Client: The target is a YbaB/EbfC family nucleoid-associated protein from Streptosporangiaceae: MATAHAESKDGWVSVEYNTAVGVQDLRLDPRAMRMDSAGLAATILALIRQAREQAEAEDRRRAEELLGTDNGLFADRQFIGDQLRHATGTLQQNLEQASATIDRIRALLRP

The starting nanobody, numbered sequentially, is: QVQLVESGGGLVQAGGSLRLSCAASGATSSLAEMTWFRQAPGKEREFVAAVILSVGYTTYLPSVKGRFTISRDNAKNTVYLQMSSLKPEDTAVYYCGGQTQVLLDYDYPPDYWGQGTQVTVSS

Here is the predicted structure of the unmutated complex.
């Protein structure tokens, strides 16, 4: 399962996302804590979405390579279908977990 | 590559309104945030407004908050700046910016800039 990293341009916020696990890491530079809390929360949400999209795109690329080179090993439609269903379920869980985490951060950071 | 084209500038009397547009073309799916900056003669470029495209969150320069509204039309890859209650101090060239990463510190320049559109507010 793919892992992707996304960060803000200034490097103050970064997120790591894995398609099997969801959000694996969130790092905040102390300088990010001086910004408007609603803006910080929006940044984190945007980075999570970006990292998820990158990781899911990498999983699709790997699946396409396996199908293209897999005239015997990974041509099982059941196996590919199970991987896609698992990734979709994980995404739903990760969005719920990320939303809850961000709500907690927003509550802590409200001016 | 992304190309940004501003339009909608012009001359307006104080208290009036104007809507600026920024049309994005090219690899627009790579954009995470779009911004407006302005530069008055003899002054440094100043951040005006931003929108984070994936979540719709907007940020404003305090002096324009409540008078200016940034918005977007996802179908047209276009961002707008609705300006109302305009003051002579708002006179400047307004630039649209775009970046592929969200930015917290607007002292950083965006990845892409347009050529700008002149807004002149007469008293």
């Amino acid at each position: 399962m793919a892992t992707a990293h996304a960060e803000s341009k200034d490097g103050w916020v970064s997120v790591e996302y894995n398609t099997a696990v969801g959000v694996q890491d969130l790092r905040l530079d102390p300088r990010a804590m001086r910004m408007d809390s609603a803006g910080l929360a929006a940044t984190i949400l945007a980075l999570i979405r970006q990292a998820r999209e990158q990781a899911e795109a990498e999983d699709r690329r790997r699946a396409e390579e396996l199908l293209g080179t897999d005239n015997g090993l990974f041509a099982d439609r059941q196996f590919i279908g199970d991987q896609l269903r698992h990734a979709t379920g994980t995404l739903q869980q990760n969005l719920e977990q990320a939303s809850a985490t961000i709500d907690r951060i927003r509550a802590l950071l409200r001016p | 590559q992304v190309q940004l084209v501003e339009s909608g500038g012009g001359l307006v009397q104080a208290g009036g309104s104007l809507r600026l547009s920024c049309a994005a073309s090219g690899a627009t799916s790579s954009l995470a945030e779009m911004t407006w900056f302005r530069q008055a003669p003899g002054k440094e470029r100043e951040f005006v407004a931003a929108v984070i495209l994936s979540v719709g969150y907007t940020t404003y320069l305090p002096s324009v908050k409540g008078r200016f509204t940034i918005s977007r039309d996802n179908a047209k890859n276009t961002v707008y700046l609705q300006m109302s209650s305009l003051k002579p101090e708002d006179t400047a060239v307004y630039y649209c910016g775009g970046q592929t990463q969200v930015l917290l510190d607007y002292d950083y320049p965006p990845d892409y800039w347009g050529q700008g559109t002149q807004v002149t507010v007469s008293s």

Consultant: All structures and binding effects here are computed predictions, not measurements.

Client: What does L104W do? This CDR3 leucine touches target D10, W12, V13, A32, M35 and T43.

Consultant: The modelled interaction gets weaker, and no reliable pose emerges. Tryptophan may be too bulky here.

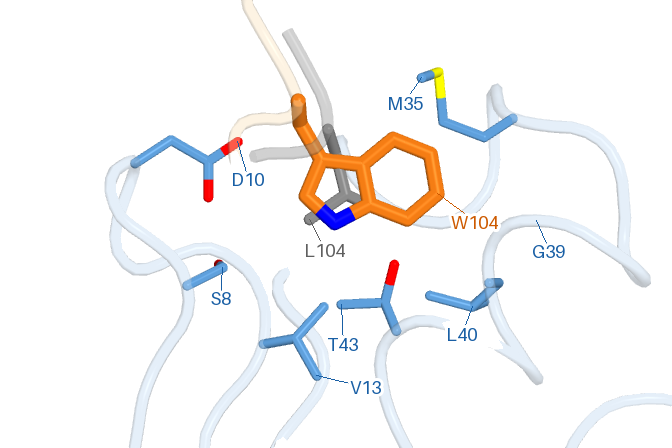
L104W near target D10, M35 and T43, with the old side chain gray, the new orange and the target blue. In every panel, a dashed line is a polar contact in that particular model; a bond that most other predictions lack is treated as absent in the text.

Client: And V102A/P110D? V102 has a backbone-to-backbone hydrogen bond with target K9 and touches T43; P110 only grazes K9.

Consultant: The modelled interaction becomes much weaker, with no dependable pose. Lost packing or a changed loop shape could be responsible.

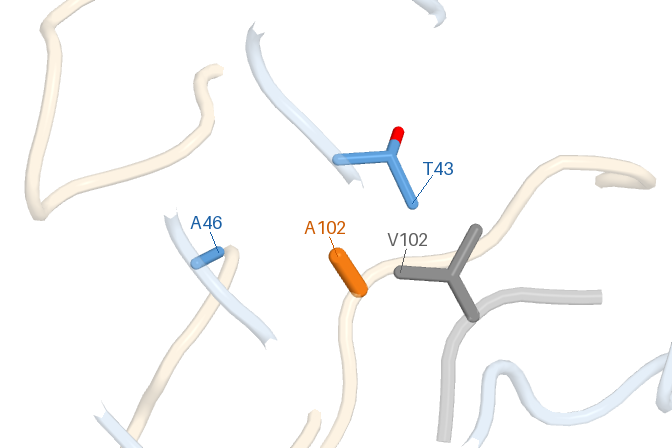
V102A near target T43 and A46.

Client: What about Y57L/V102S? Y57, in CDR2, hydrogen-bonds to target D36 and G39 and lies against A38, G39 and A42.

Consultant: It greatly weakens the modelled interaction, leaving the pose uncertain. Both mutants that shrink V102 suggest it needs bulk, though neither isolates it.

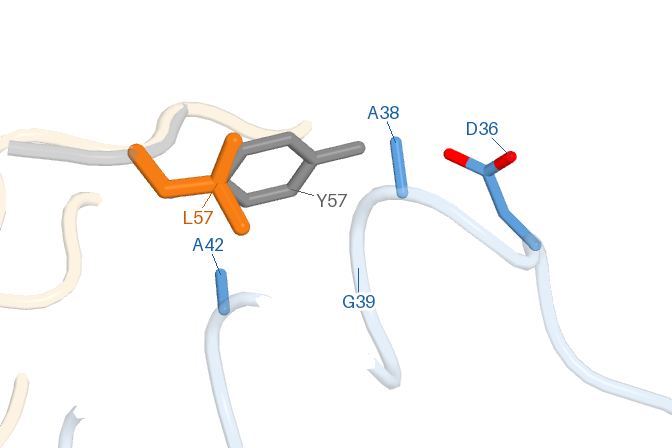
Y57L laid onto the earlier pose, near target D36, A38, G39 and A42.

Client: Suppose that valine beside target T43 grows, with V102I?

Consultant: The modelled interaction holds steady. Isoleucine keeps the backbone bond and touches target L47 instead of T43, apparently an even trade.

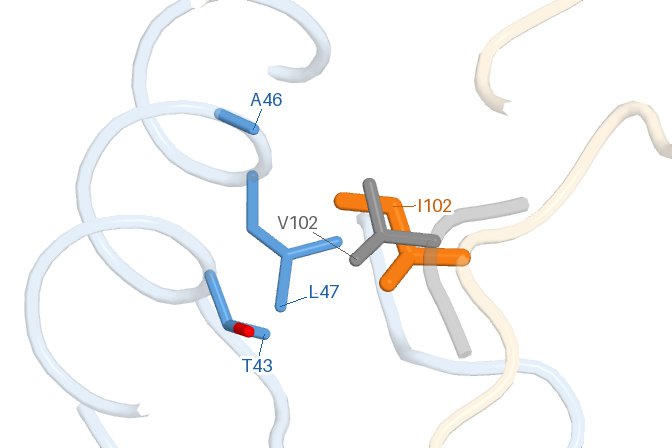
V102I near target T43, A46 and L47.

Client: Next is Q99D, at a CDR3 position with no steady target contact.

Consultant: The modelled interaction gets stronger, making this the best design so far. D99 forms a salt bridge with target K9, probably helping by joining binder D111 around that positive charge.

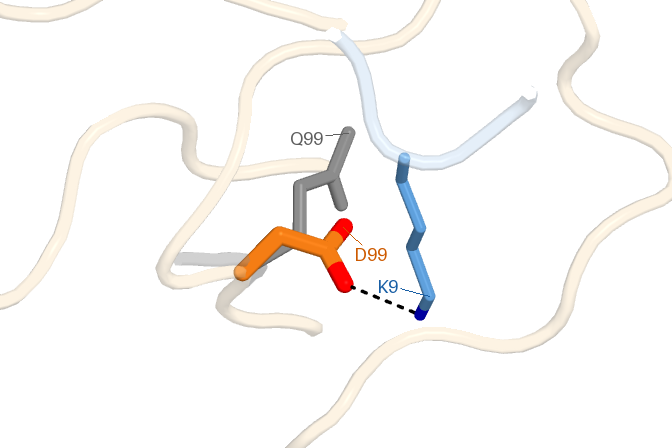
Q99D near target K9.

Client: On that background, Y57H/D105H? Y57 bonds to target D36 and G39; D105 touches W12 and bonds through its backbone to D10.

Consultant: The pair strengthens the modelled interaction and is kept. Those hydrogen bonds disappear, but H57 still covers target A38, G39 and A42, and H105 touches W12. Removing an acid near D10 may ease repulsion, though neither substitution is isolated.

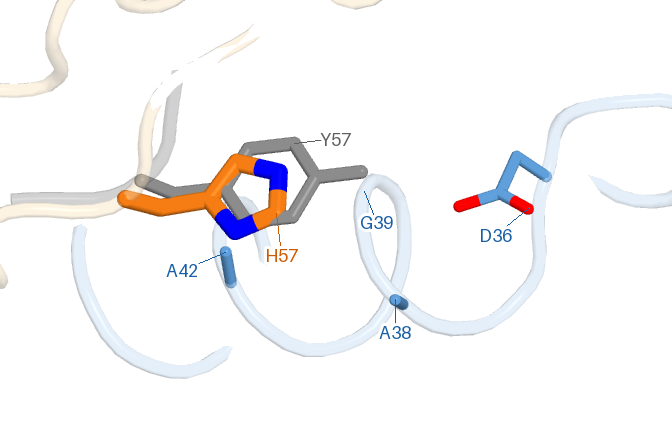
Y57H near target D36, A38, G39 and A42.

Client: How does P109G fare? The proline's backbone hydrogen-bonds to target K9.

Consultant: The modelled interaction is weaker. The bond survives, so contacts don't explain it; glycine may loosen a loop that proline stiffens.

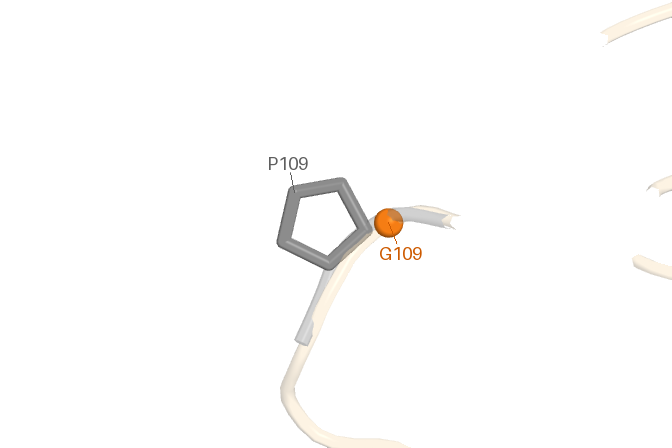
P109G, with no target residue close enough to draw.

Client: And H57M/L103K? H57 covers target A38, G39 and A42, while L103 touches K9.

Consultant: A much weaker modelled interaction results. M57 loses target G39, and K103 sits against K9. Adjacent positive charges may be costly, but either substitution could contribute.

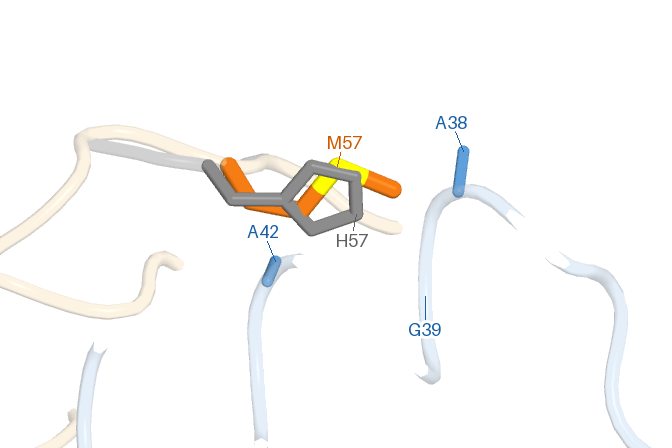
H57M near target A38, G39 and A42.

Client: What if D99E lengthens the acid paired with target K9?

Consultant: The modelled interaction is essentially unchanged, so D99 stays. Glutamate makes the same salt bridge, suggesting charge matters more than length.

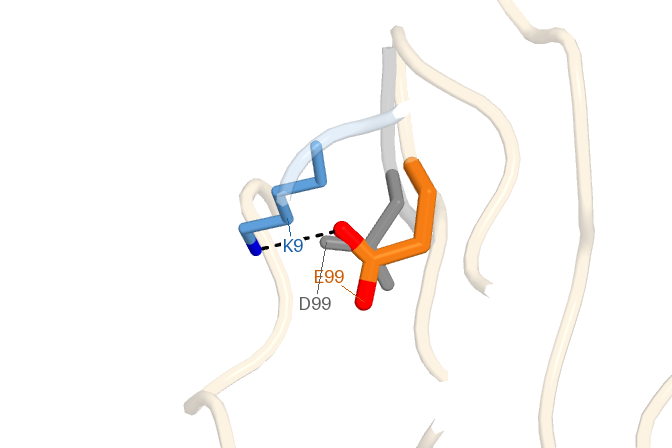
D99E near target K9.

Client: Then L103R/L104F? L103 touches target K9; L104 nestles against W12, M35, L40 and T43.

Consultant: The modelled interaction gets far weaker. F104 adds contacts with target D10 and A32, but R103 brings positive charge close to K9. Repulsion, aromatic bulk or both may be responsible.

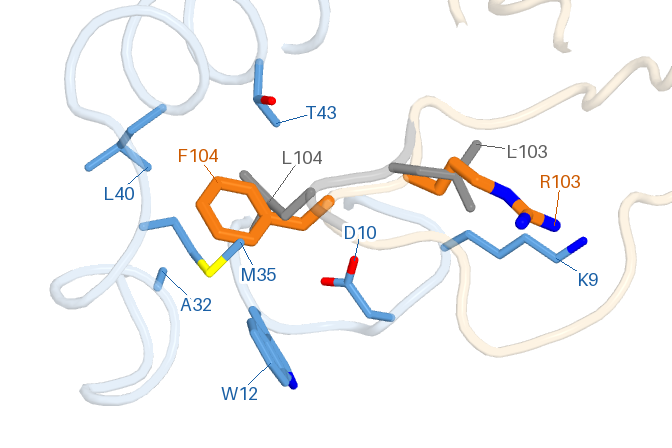
L103R/L104F near target K9, D10, W12 and M35.

Client: What about V102L/L103E, whose original side chains touch target T43 and K9 respectively?

Consultant: This weakens the modelled interaction. L102 also reaches target A46 and L47, while E103 touches K9 without forming a salt bridge. Simply placing an acid nearby seems insufficient.

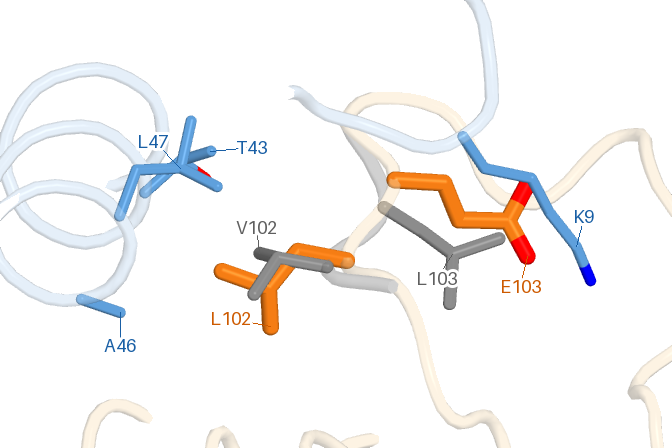
V102L/L103E near target K9, T43, A46 and L47.

Client: And S54A/D111A? The S54 backbone bonds to target R49, and D111 has a salt bridge with K9.

Consultant: The modelled interaction weakens sharply. A54 keeps its bond, but target K9 loses both that salt bridge and its bond to binder P109. This points to D111A without isolating it.

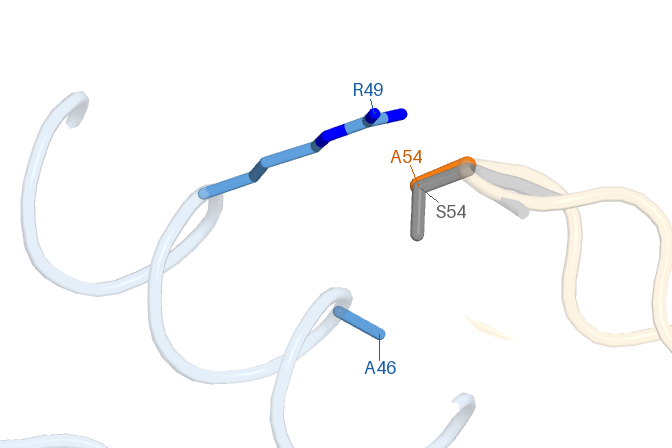
S54A near target A46 and R49, with the old binder laid onto the new pose.

Client: Does T100I matter? The threonine only brushes target Q50.

Consultant: It leaves the modelled interaction about the same. Isoleucine makes just as little contact, which probably explains why.

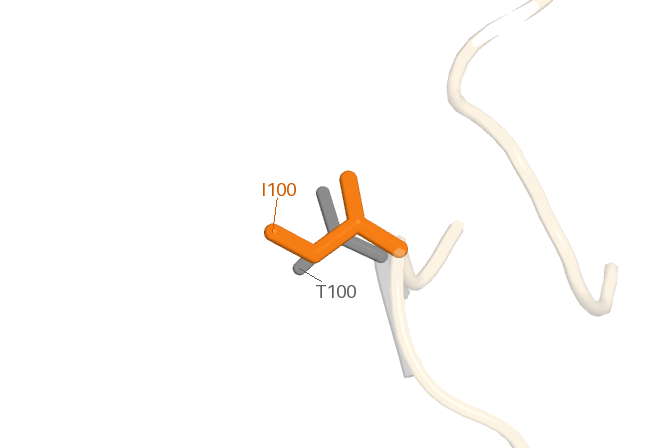
T100I, with no target residue close enough to draw.

Client: Next is A32Q/L104E. Binder A32, in CDR1, has no steady contact; L104 touches target W12, M35, L40 and T43.

Consultant: The modelled interaction gets stronger, and both substitutions carry forward. Q32 reaches target Q50. E104 hydrogen-bonds to S8 and the backbone of D10, G11 and W12. Backbone NH groups suit a carboxylate, which may outweigh the nearby D10 charge, though Q32 could share the credit.

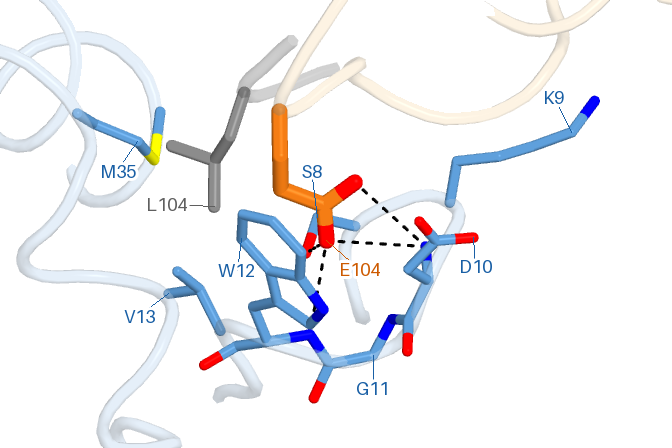
L104E near target S8, D10, G11 and W12.

Client: From there, L103N/D111L? L103 touches target K9, and D111 pairs with its charge.

Consultant: The modelled interaction comes out weaker. N103 retains contact, but L111 scarcely reaches K9. The missing salt bridge is again a likely cause.

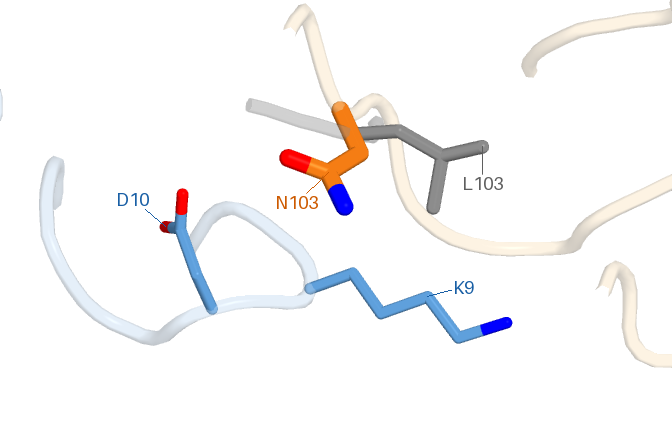
L103N near target K9 and D10.

Client: What does Y108F do, where tyrosine lies against target K9 and D10?

Consultant: It makes the modelled interaction weaker. Phenylalanine touches the same residues, so contacts offer no explanation; these charged neighbours may prefer a polar tip.

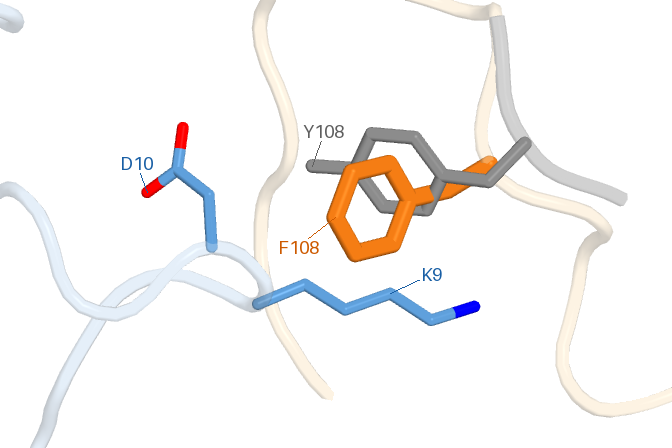
Y108F near target K9 and D10.

Client: And S54I/V102E? Their backbones bond to target R49 and K9 respectively, and V102 touches T43.

Consultant: The modelled interaction barely changes, so neither is kept. Both bonds persist; I54 packs against target A46, R49 and Q50, and E102 against A46 and L47. Both may be tolerated, or their effects may cancel.

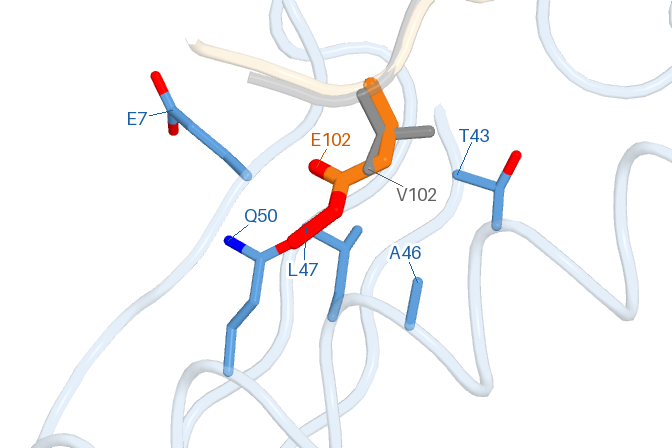
V102E near target T43, A46 and L47.

Client: What about Y108R, replacing the tyrosine beside target K9 and D10?

Consultant: The modelled interaction gets stronger, and the substitution stays. R108 forms a salt bridge with target D10, which plausibly outweighs its closeness to positive K9.

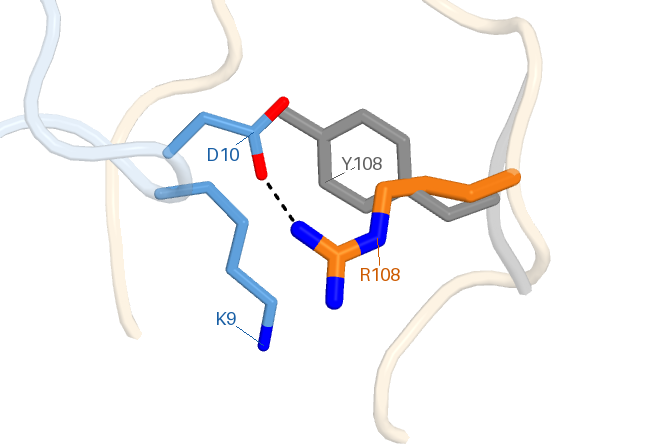
Y108R near target K9 and D10.

Client: Which design is best overall?

Consultant: The one carrying A32Q/Y57H/Q99D/L104E/D105H/Y108R, whose modelled interaction is far stronger than the starting nanobody's: QVQLVESGGGLVQAGGSLRLSCAASGATSSLQEMTWFRQAPGKEREFVAAVILSVGHTTYLPSVKGRFTISRDNAKNTVYLQMSSLKPEDTAVYYCGGDTQVLEHYDRPPDYWGQGTQVTVSS

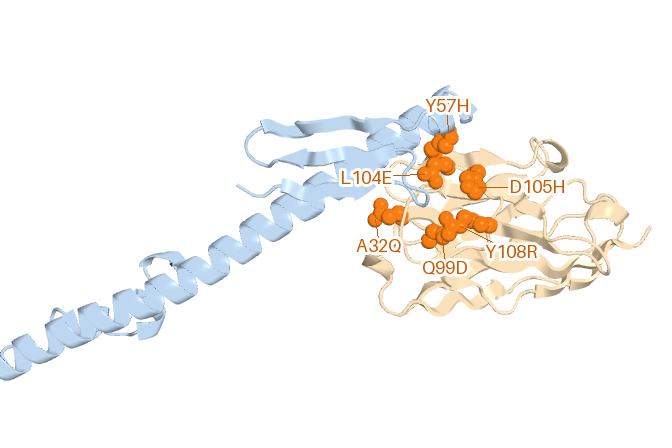
The final complex, with the target pale blue, the binder pale orange and side chains differing from the start as orange spheres.

Client: So what does this target want from a binder?

Consultant: The predictions favor a CDR3 that complements the target loop from S8 to W12. Target K9 suits an acid at binder 111 and apparently at 99, although that second salt bridge is not a steady contact in the final model. Target D10 suits arginine at 108 and hydrogen-bonds to histidine at 105. Glutamate at 104, adopted together with glutamine at 32, engages the loop's backbone.

Binder 102 supplies a backbone bond to K9 and seems to need at least valine's size. Leucine at 103 and proline at 109 look worth keeping. In CDR2, I52, V55 and H57 provide packing against the target helix from A38 to A46, and the backbone at 54 bonds to R49.

The predictions argue against aromatic bulk at 104, phenylalanine at 108 and glycine at 109. Positive charge at 103, small residues at 102 and loss of the acid at 111 also look unfavorable, though those lessons rest on paired substitutions.